Biochemist: The target is SsrA-binding protein, with this sequence: MAKGEGHILAQNKKARHDYHIVETVEAGIVLTGTEIKSVRAARIQLKDGFAQIKNGEAWLVNVHIAPFEQGNIWNADPERTRKLLLKKREITHLANELKGSGMTLVPLKVYLKDGFAKVLIGLAKGKHEYDKRETIKRRDQERDIKKQMKHYNAR

The starting minibinder has this sequence: DDSDWTDEEKVFKKIVEIIYYLANGGNLPGYLKHKAIIEEFVAKFDRMKELHKKDKKGELSDDEEDEYHRVLLELQNLAGDIVDIFDEIAAQ

Folding the sequences together gives this model.
């Protein structure tokens, strides 16, 4: 089955609208047993999610998976950071492409492929609009970049 | 010993701990009723531990990397079924 093909569970329309997608990669998502049940029920939201490469590992951040209801003793934070399953060479490639580029990794869709939950990750570059709003947008982009880096960069 | 495990891997370990509790007198009839899927989970969990150890050492071959990812995804699906089994056993 080709990359990105399967039974669609969620799509990230905001990401497709906001970004030019340069490249895609298919990843597995490591989930708990209750999370896979919620995902199969399409109770996953990709809006505002992103992926990061840290210490040679790929992580999916700010993706909401609804808790599975009543009798569920297996608590998981709906927005916990989750490990993505990518080959080491894929992780290295993405890390190199992100270096100094101003690009980001965004989840584009989640689907079932051969009984497994997969996510299509896009290497993405933001779109620009040309008019008076661009000056305000530039200031907001600078603030957003600083927010993303604020943990270690005081300005 | 499991400080570098993901949240999901720690949950899989907790499932195995509950399975051993059931088998050792916690609810042996419930264990025996679901023995096939339970033993499949334990076997895959043991294999995951071996592959995790190799991954930590940077010693996974390409085939073993593929196997490790597949085993994690298989455990994930089985864990969903086993949570239902635990709920069934607890309701008796």
């Amino acid at each position: 089955m080709a990359k990105g093909e399967g039974h669609i569970l969620a799509q990230n329309k905001k990401a497709r609208h906001d970004y030019h997608i340069v490249e895609t990669v298919e990843a597995g998502i490591v989930l708990t047993g209750t999370e896979i049940k919620s995902v199969r029920a399409a109770r996953i939201q990709l809006k505002d999610g992103f992926a990061q490469i840290k210490n040679g590992e790929a992580w999916l951040v700010n993706v909401h998976i609804a808790p599975f209801e009543q009798g569920n003793i297996w608590n998981a934070d709906p927005e916990r950071t989750r490990k993505l399953l990518l080959k080491k060479r894929e992780i290295t490639h993405l890390a190199n492409e992100l270096k100094g580029s101003g690009m980001t990794l965004v989840p584009l869709k989640v689907y079932l492929k051969d009984g497994f939950a997969k996510v299509l990750i896009g290497l993405a570059k933001g779109k620009h609009e040309y008019d008076k709003r661009e000056t305000i947008k530039r200031r907001d982009q600078e603030r957003d970049i600083k927010k993303q880096m604020k943990h270690y960069n005081a300005r | 010993d499991d400080s570098d495990w993901t949240d999901e891997e720690k949950v899989f370990k907790k499932i195995v701990e509950i399975i051993y509790y059931l088998a050792n007198g916690g609810n042996l009839p419930g264990y025996l009723k679901h023995k096939a899927i339970i033993e499949e989970f334990v076997a895959k969990f043991d294999r995951m531990k071996e592959l995790h150890k190799k991954d930590k050492k940077g010693e996974l071959s390409d085939d073993e990397e593929d196997e490790y990812h597949r085993v994690l995804l298989e455990l994930q699906n089985l864990a969903g079924d086993i949570v239902d089994i635990f709920d069934e056993i607890a309701a008796q």

Structural biologist: All the structures and outcomes here are computed predictions, with no measurements to confirm them.

Biochemist: I'm planning to introduce Glu8Asp in the binder's first helix. Glu8 lies against target Val30, Leu31 and Thr32, pairs with Arg80 and sits near the like-charged Glu35. What happens to binding?

Structural biologist: Predicted binding stays put, so the starting design remains the parent. Aspartate keeps most of the packing but loses the salt bridge. It also stays clear of target Glu35, which may offset that loss.

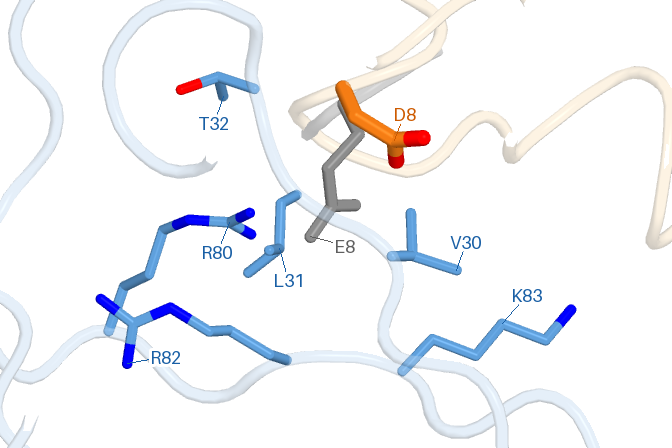
Glu8Asp, with the old side chain in gray, the new one in orange, and target residues including Val30, Thr32 and Arg80 in blue. The close-ups each come from a single predicted structure, whose polar contacts are dashed; the text counts only contacts that most of the models share.

Biochemist: Binder Ala79, in the third helix, only grazes target Gly33. Does Ala79Tyr weaken binding?

Structural biologist: Yes, it's predicted to. The ring presses against Gly33, and binder Asp7 loses its salt bridge to target Arg80. There is probably too little room here for tyrosine without shifting the binder.

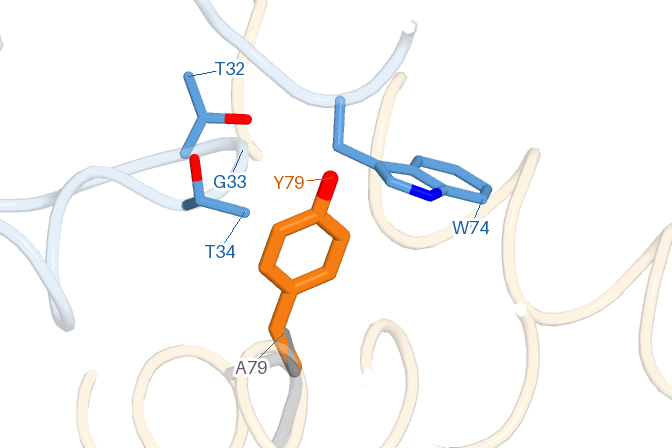
Ala79Tyr beside target Thr32, Gly33, Thr34 and Trp74.

Biochemist: How would Lys14Arg + Asp62Asn + Glu74Lys + Asn77Leu change the interaction? Binder Lys14 touches target Trp74, while Asp62 has no stable partner. Binder Glu74 and Asn77 touch target Phe116, and the asparagine also hydrogen-bonds to target Arg40 and the Gly115 backbone.

Structural biologist: It would be expected to weaken it. Arginine keeps the tryptophan contact, but lysine hardly reaches Phe116, and leucine keeps its packing without either hydrogen bond. Losing those bonds is a plausible cause, though this mutant doesn't isolate it.

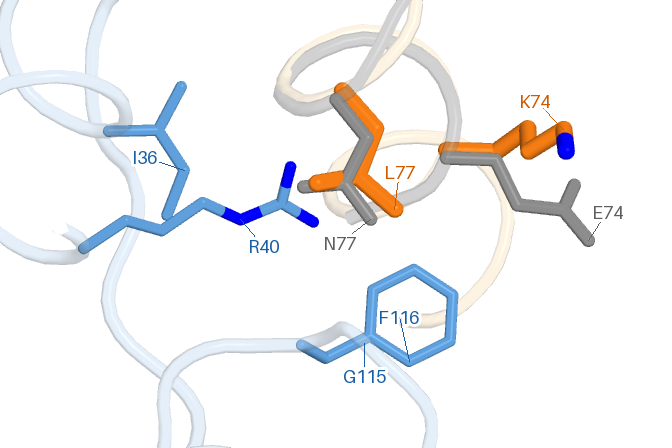
Asn77Leu and Glu74Lys with target Ile36, Arg40, Gly115 and Phe116.

Biochemist: Binder Leu73, in the third helix, rests on target Leu85 and Phe116. Can you tell me how binding shifts, if at all, with Leu73Tyr?

Structural biologist: It shifts downward in the prediction. Tyrosine adds hydrogen bonds to target Lys118 and the Gly28 backbone, but binder Glu74 loses contact with Phe116. The rigid ring may fit too poorly for the new bonds to compensate.

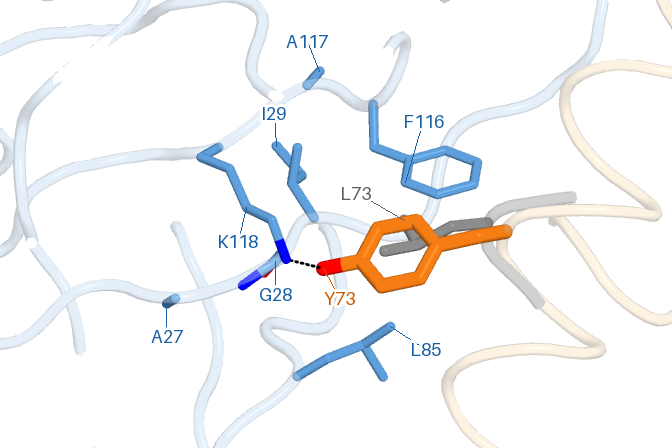
Leu73Tyr among target Gly28, Leu85, Phe116 and Lys118.

Biochemist: Is Glu8Asp + Val11Arg + Phe12Tyr + Glu65Pro a stronger binder than the parent, or a weaker one? Besides the Glu8 contacts, binder Val11 touches target Thr32 and Trp74, Phe12 brushes target Leu31, and Glu65 meets target Lys87 and the Lys88 backbone.

Structural biologist: A far weaker one, as modelled. Binder Asp8 pairs with target Arg80 but packs less, and Tyr12 changes little. Arg11 loses the tryptophan and brings positive charge near Arg80, while Pro65 makes no lasting contact. Charge repulsion and a proline in a helix could both contribute.

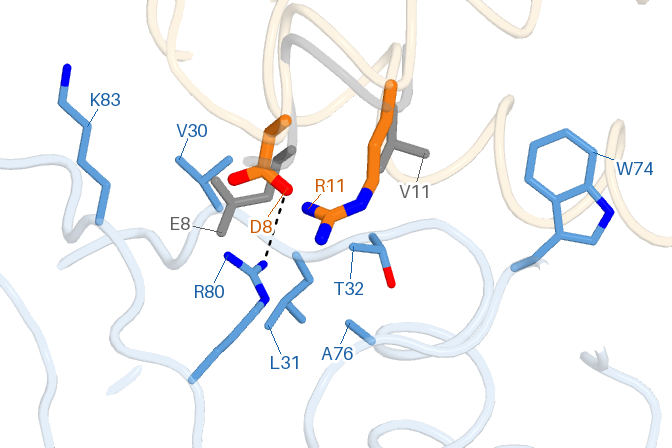
Glu8Asp and Val11Arg near target Val30, Thr32, Trp74 and Arg80.

Biochemist: I'm tempted to drop Leu73Pro + Glu74Arg + Gly80Glu + Val83Pro from the panel. Binder Leu73 and Glu74 share target Phe116, Gly80 skims target Gly33, Ile36 and Lys37, and Val83 meets target Trp74. Would I miss a better binder?

Structural biologist: No, drop it; predicted binding falls sharply. No reliable bound arrangement emerges, so I can't describe new contacts. Two prolines may disrupt the third helix, and glutamate may not fit where glycine does.

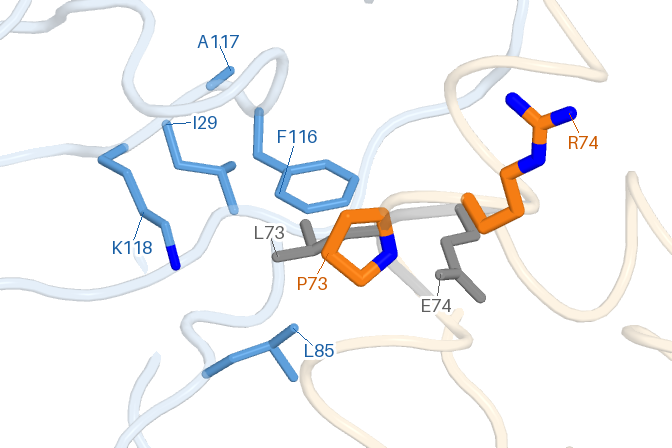
Leu73Pro and Glu74Arg laid onto the parent's pose, with target Leu85, Phe116 and Lys118.

Biochemist: Suppose I introduce Leu73Met, replacing the leucine against target Leu85 and Phe116. What happens to binding?

Structural biologist: Computed binding holds about level, and the parent stays. Methionine keeps both contacts, suggesting that a flexible hydrophobic chain can fill much the same space.

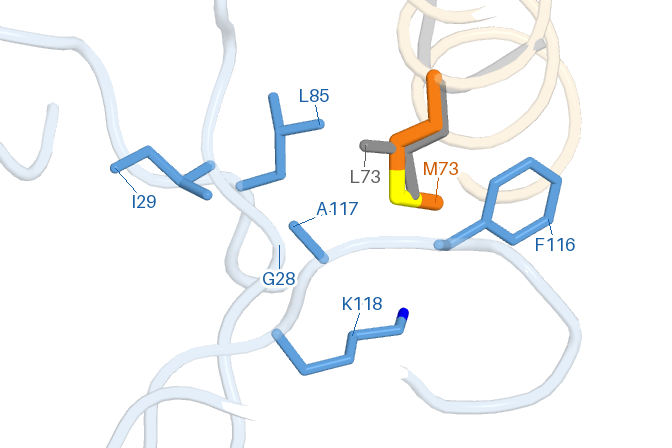
Leu73Met with target Gly28, Leu85 and Phe116.

Biochemist: Does Glu8Phe + Leu73Phe + Ala79Ile + Val83Glu weaken binding? The original residues face target Arg80, Phe116, Gly33 and Trp74, respectively.

Structural biologist: Yes, the predicted loss is large, and the binder's placement is too uncertain to read contacts from. The mutations remove a salt-bridging group, add bulk and put a charge in place of a hydrophobic contact. Any of those could matter.

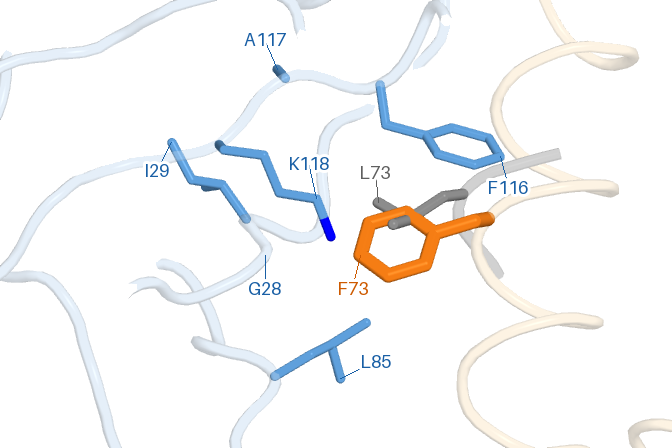
Leu73Phe, one mutation of this set, with target Leu85, Phe116 and Lys118.

Biochemist: How would Ala79Val change the interaction? It's a smaller step than tyrosine from the alanine that grazes target Gly33.

Structural biologist: It would weaken it, according to the prediction. Valine sits against Gly33, and binder Gln76 gains a hydrogen bond to the target Leu31 backbone but leaves Ile36. Binder Asp7 again loses its salt bridge. Even modest bulk seems to unsettle the fit.

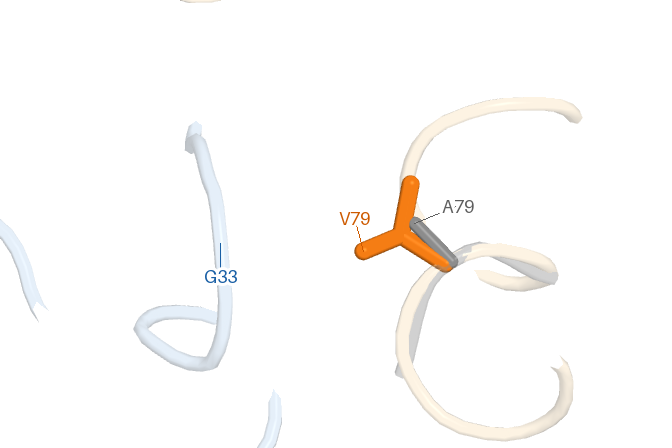
Ala79Val next to target Gly33.

Biochemist: Binder Ile15, in the first helix, leans on target Trp74. How does binding shift, if at all, with Ile15Met?

Structural biologist: Predicted binding shifts upward, and this mutant becomes the parent. Methionine touches the same tryptophan, while binder Gln76 loses target Ile36, so the contacts don't explain the gain. Perhaps the unbranched, sulfur-containing chain settles better against the ring.

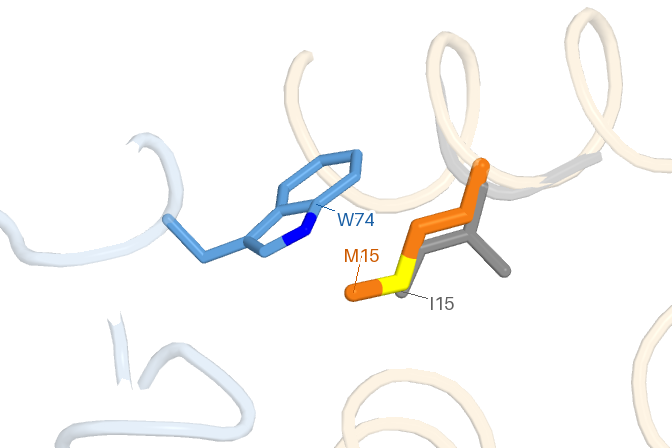
Ile15Met beside target Trp74.

Biochemist: In this parent, binder Val83 touches target Thr34 and Trp74. Which better describes Val83Pro, a stronger binder or a weaker one?

Structural biologist: A weaker one, by prediction. Proline keeps Trp74 but loses Thr34. It also lacks the backbone hydrogen used in helical bonding, so it may strain the third helix.

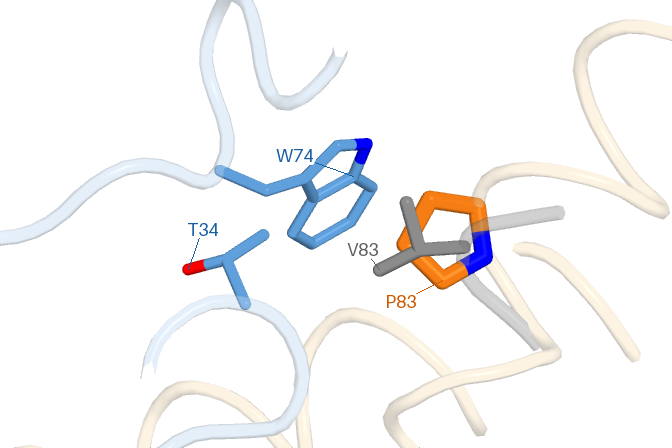
Val83Pro with target Thr34 and Trp74.

Biochemist: Would I miss a better binder by dropping Glu8His + Asp55Gln + Asp84Tyr + Asp87His? Binder Glu8, Asp55 and Asp84 form salt bridges with target Arg80, Lys88 and Lys37, respectively, and Asp87 just reaches target Gln70 and Asn72.

Structural biologist: No, modelled binding declines steeply. All three salt bridges go, along with that of binder Asp7. Tyr84 and His87 hydrogen-bond to target Gln70, and binder Asp81 picks up Lys37, but these gains apparently can't make up for the lost charge pairs.

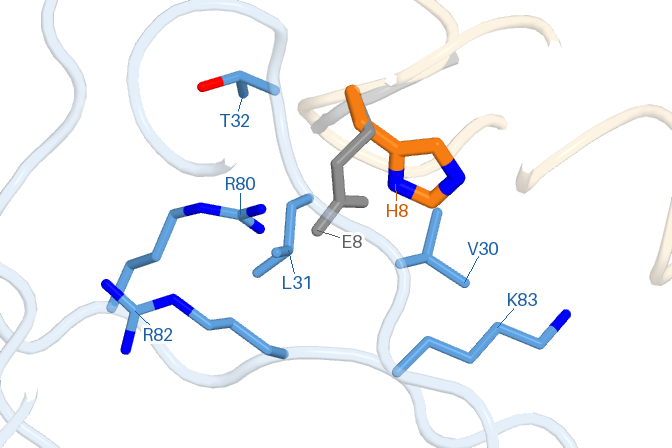
Glu8His near target Val30, Leu31, Thr32 and Arg80.

Biochemist: I'm planning Gln76Thr in the third helix. The glutamine touches target Leu31 and hydrogen-bonds to the Ile29 backbone. What happens to binding?

Structural biologist: It's predicted to increase, so Gln76Thr joins Ile15Met in the parent. Threonine hydrogen-bonds to the target Leu31 backbone and nestles against Leu31 and Ile36. Binder Thr6, Val11 and Phe12 gain contacts with target Trp59, Thr32 and Val30, respectively, though a few others disappear. The shorter side chain may let the binder seat more snugly.

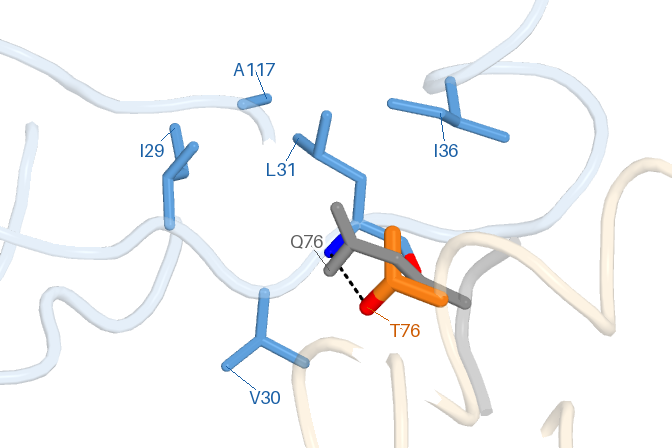
Gln76Thr among target Ile29, Val30, Leu31 and Ile36.

Biochemist: Does Phe12Trp + Thr76Ser + Phe86Leu + Asp87Asn weaken binding? Phe12 and Thr76 make the contacts you just described, binder Phe86 touches target Trp74, and Asp87 brushes target Gln70.

Structural biologist: No, computed binding looks unaffected, and the parent is unchanged. Trp12 and Leu86 keep their partners, serine retains the backbone hydrogen bond but loses target Ile36, and Asn87 bonds to the Gln70 backbone. Small gains and losses may cancel.

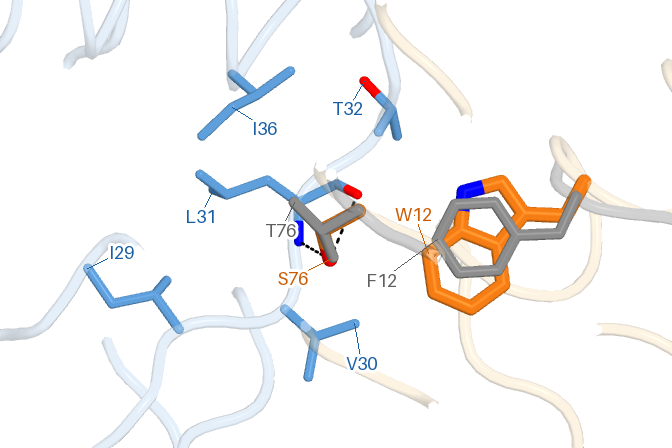
Thr76Ser and Phe12Trp with target Val30, Leu31 and Ile36.

Biochemist: Binder Leu72, in the third helix, lies against target Val30 and Leu85. How would Leu72Trp change the interaction?

Structural biologist: The prediction is that it would weaken it. Tryptophan keeps both partners, but binder Phe12 loses Val30, and one salt bridge forms elsewhere as another breaks. The large ring may crowd a patch that two binder helices share.

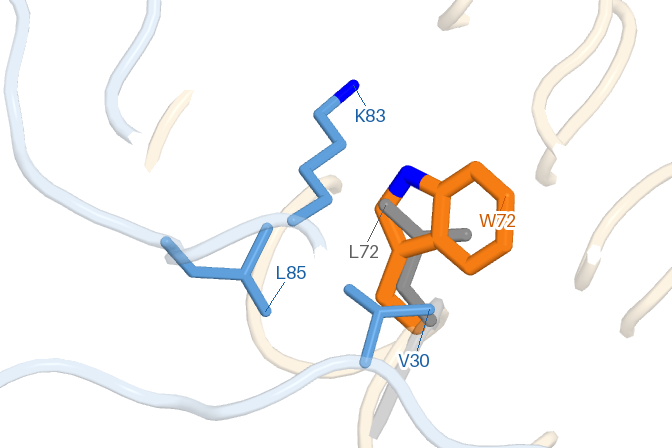
Leu72Trp near target Val30, Lys83 and Leu85.

Biochemist: Binder Leu73 now touches target Gly28, Leu85 and Phe116. Could you tell me how binding shifts with Leu73Phe alone?

Structural biologist: Modelled binding shifts far downward. The ring keeps those contacts and adds target Lys118, but binder Thr6, Val11 and Phe12 lose the contacts that come with Gln76Thr. As with tyrosine, an aromatic ring seems to fit badly here, perhaps tilting the binder.

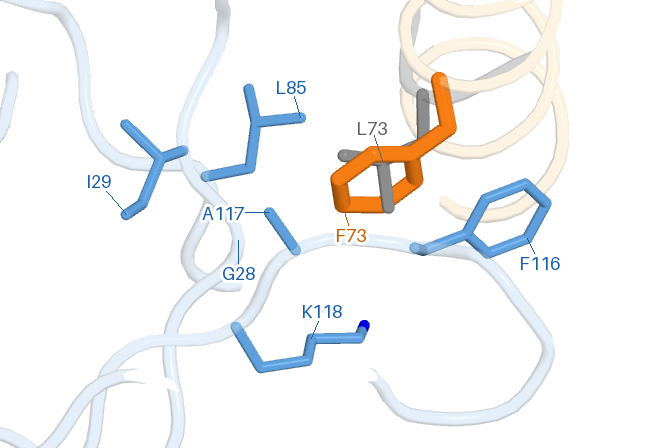
Leu73Phe among target Gly28, Leu85, Phe116 and Lys118.

Biochemist: Is Lys56Tyr + Glu65Ala + Asp84Glu + Asp87Ile stronger than the parent, or weaker? Binder Lys56, in the second helix, pairs with target Glu57. In the third, Glu65 meets target Lys87 and Lys88, Asp84 pairs with target Lys37, and Asp87 hardly reaches target Gln70.

Structural biologist: Stronger in the prediction, so all four mutations pass into the parent. Tyr56 and Ala65 have no stable contacts. Glu84 keeps the salt bridge while lying along target Lys37 and Phe68, and Ile87 covers Phe68 and Gln70. That added packing probably helps, but no single mutation can take the credit.

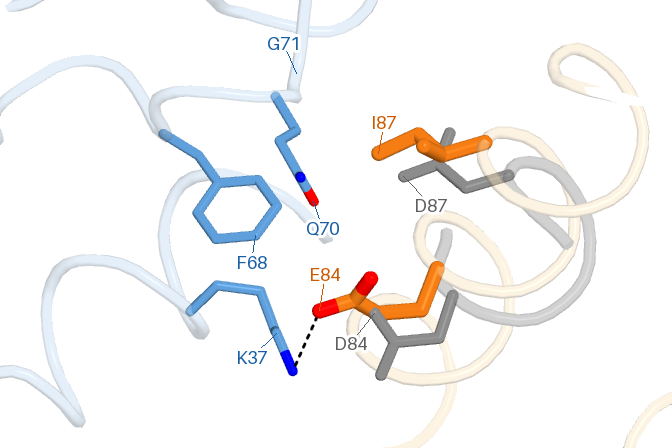
Asp84Glu and Asp87Ile with target Lys37, Phe68, Gln70 and Gly71.

Biochemist: I'm tempted to drop Ala79Leu, at the alanine that still skims target Gly33. Would that mean missing a better binder?

Structural biologist: No, drop it; binding is expected to decline. Leucine reaches target Thr32 and Gly33, but binder Asp7 loses target Arg80 and Val11 loses target Trp74. Tyrosine and valine cost that same salt bridge, which suggests that bulk here displaces the binder.

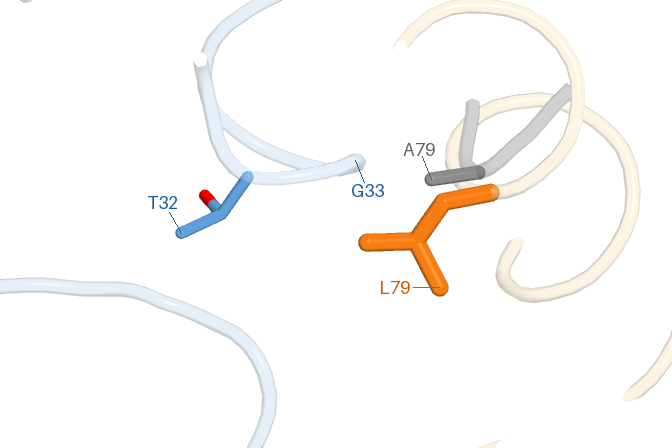
Ala79Leu beside target Thr32 and Gly33.

Biochemist: Which design is best overall?

Structural biologist: Ile15Met + Lys56Tyr + Glu65Ala + Gln76Thr + Asp84Glu + Asp87Ile. It's predicted to bind far better than the starting design, with a confidently modelled interface. Its sequence is: DDSDWTDEEKVFKKMVEIIYYLANGGNLPGYLKHKAIIEEFVAKFDRMKELHKKDYKGELSDDEADEYHRVLLELTNLAGDIVEIFIEIAAQ

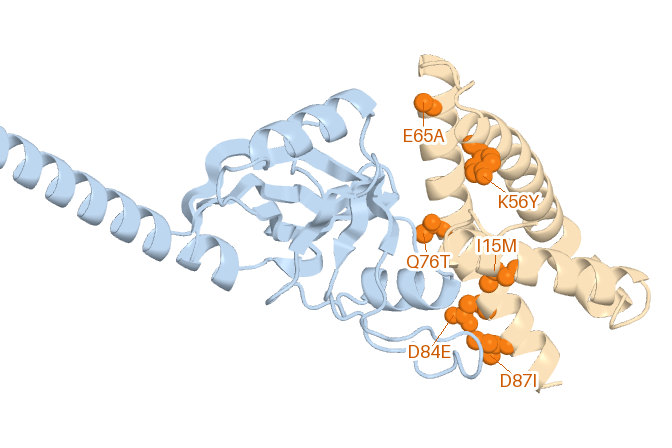
The whole final complex, with the target in pale blue, the binder in pale orange and the side chains that differ from the start as orange spheres.

Biochemist: So what does this target want from a binder?

Structural biologist: The predictions favor close packing by the first and third helices. Binder Val11, Lys14, Met15, Ile18, Val83 and Phe86 surround target Trp74, with methionine preferred to isoleucine at 15. Binder Leu72 and Leu73 cover target Val30, Leu85 and Phe116, and methionine is tolerated at 73. Position 76 suits a short hydroxyl side chain such as threonine, which bonds to the target Leu31 backbone.

Around that core, the favored designs keep acidic residues at binder positions 7 and 8 near target Arg80, and Asn77 bonded to target Arg40 and Gly115. Glutamate at 84 and isoleucine at 87 appear to suit target Lys37 and Phe68, though that evidence comes from a combined mutant.

The predictions argue against aromatic rings at 72 or 73, side chains larger than alanine at 79, and proline in the third helix. Less certainly, they disfavor positive charge at 11 and removing several acidic partners at once. An added contact is no guarantee of a gain, since it often comes at the expense of contacts elsewhere.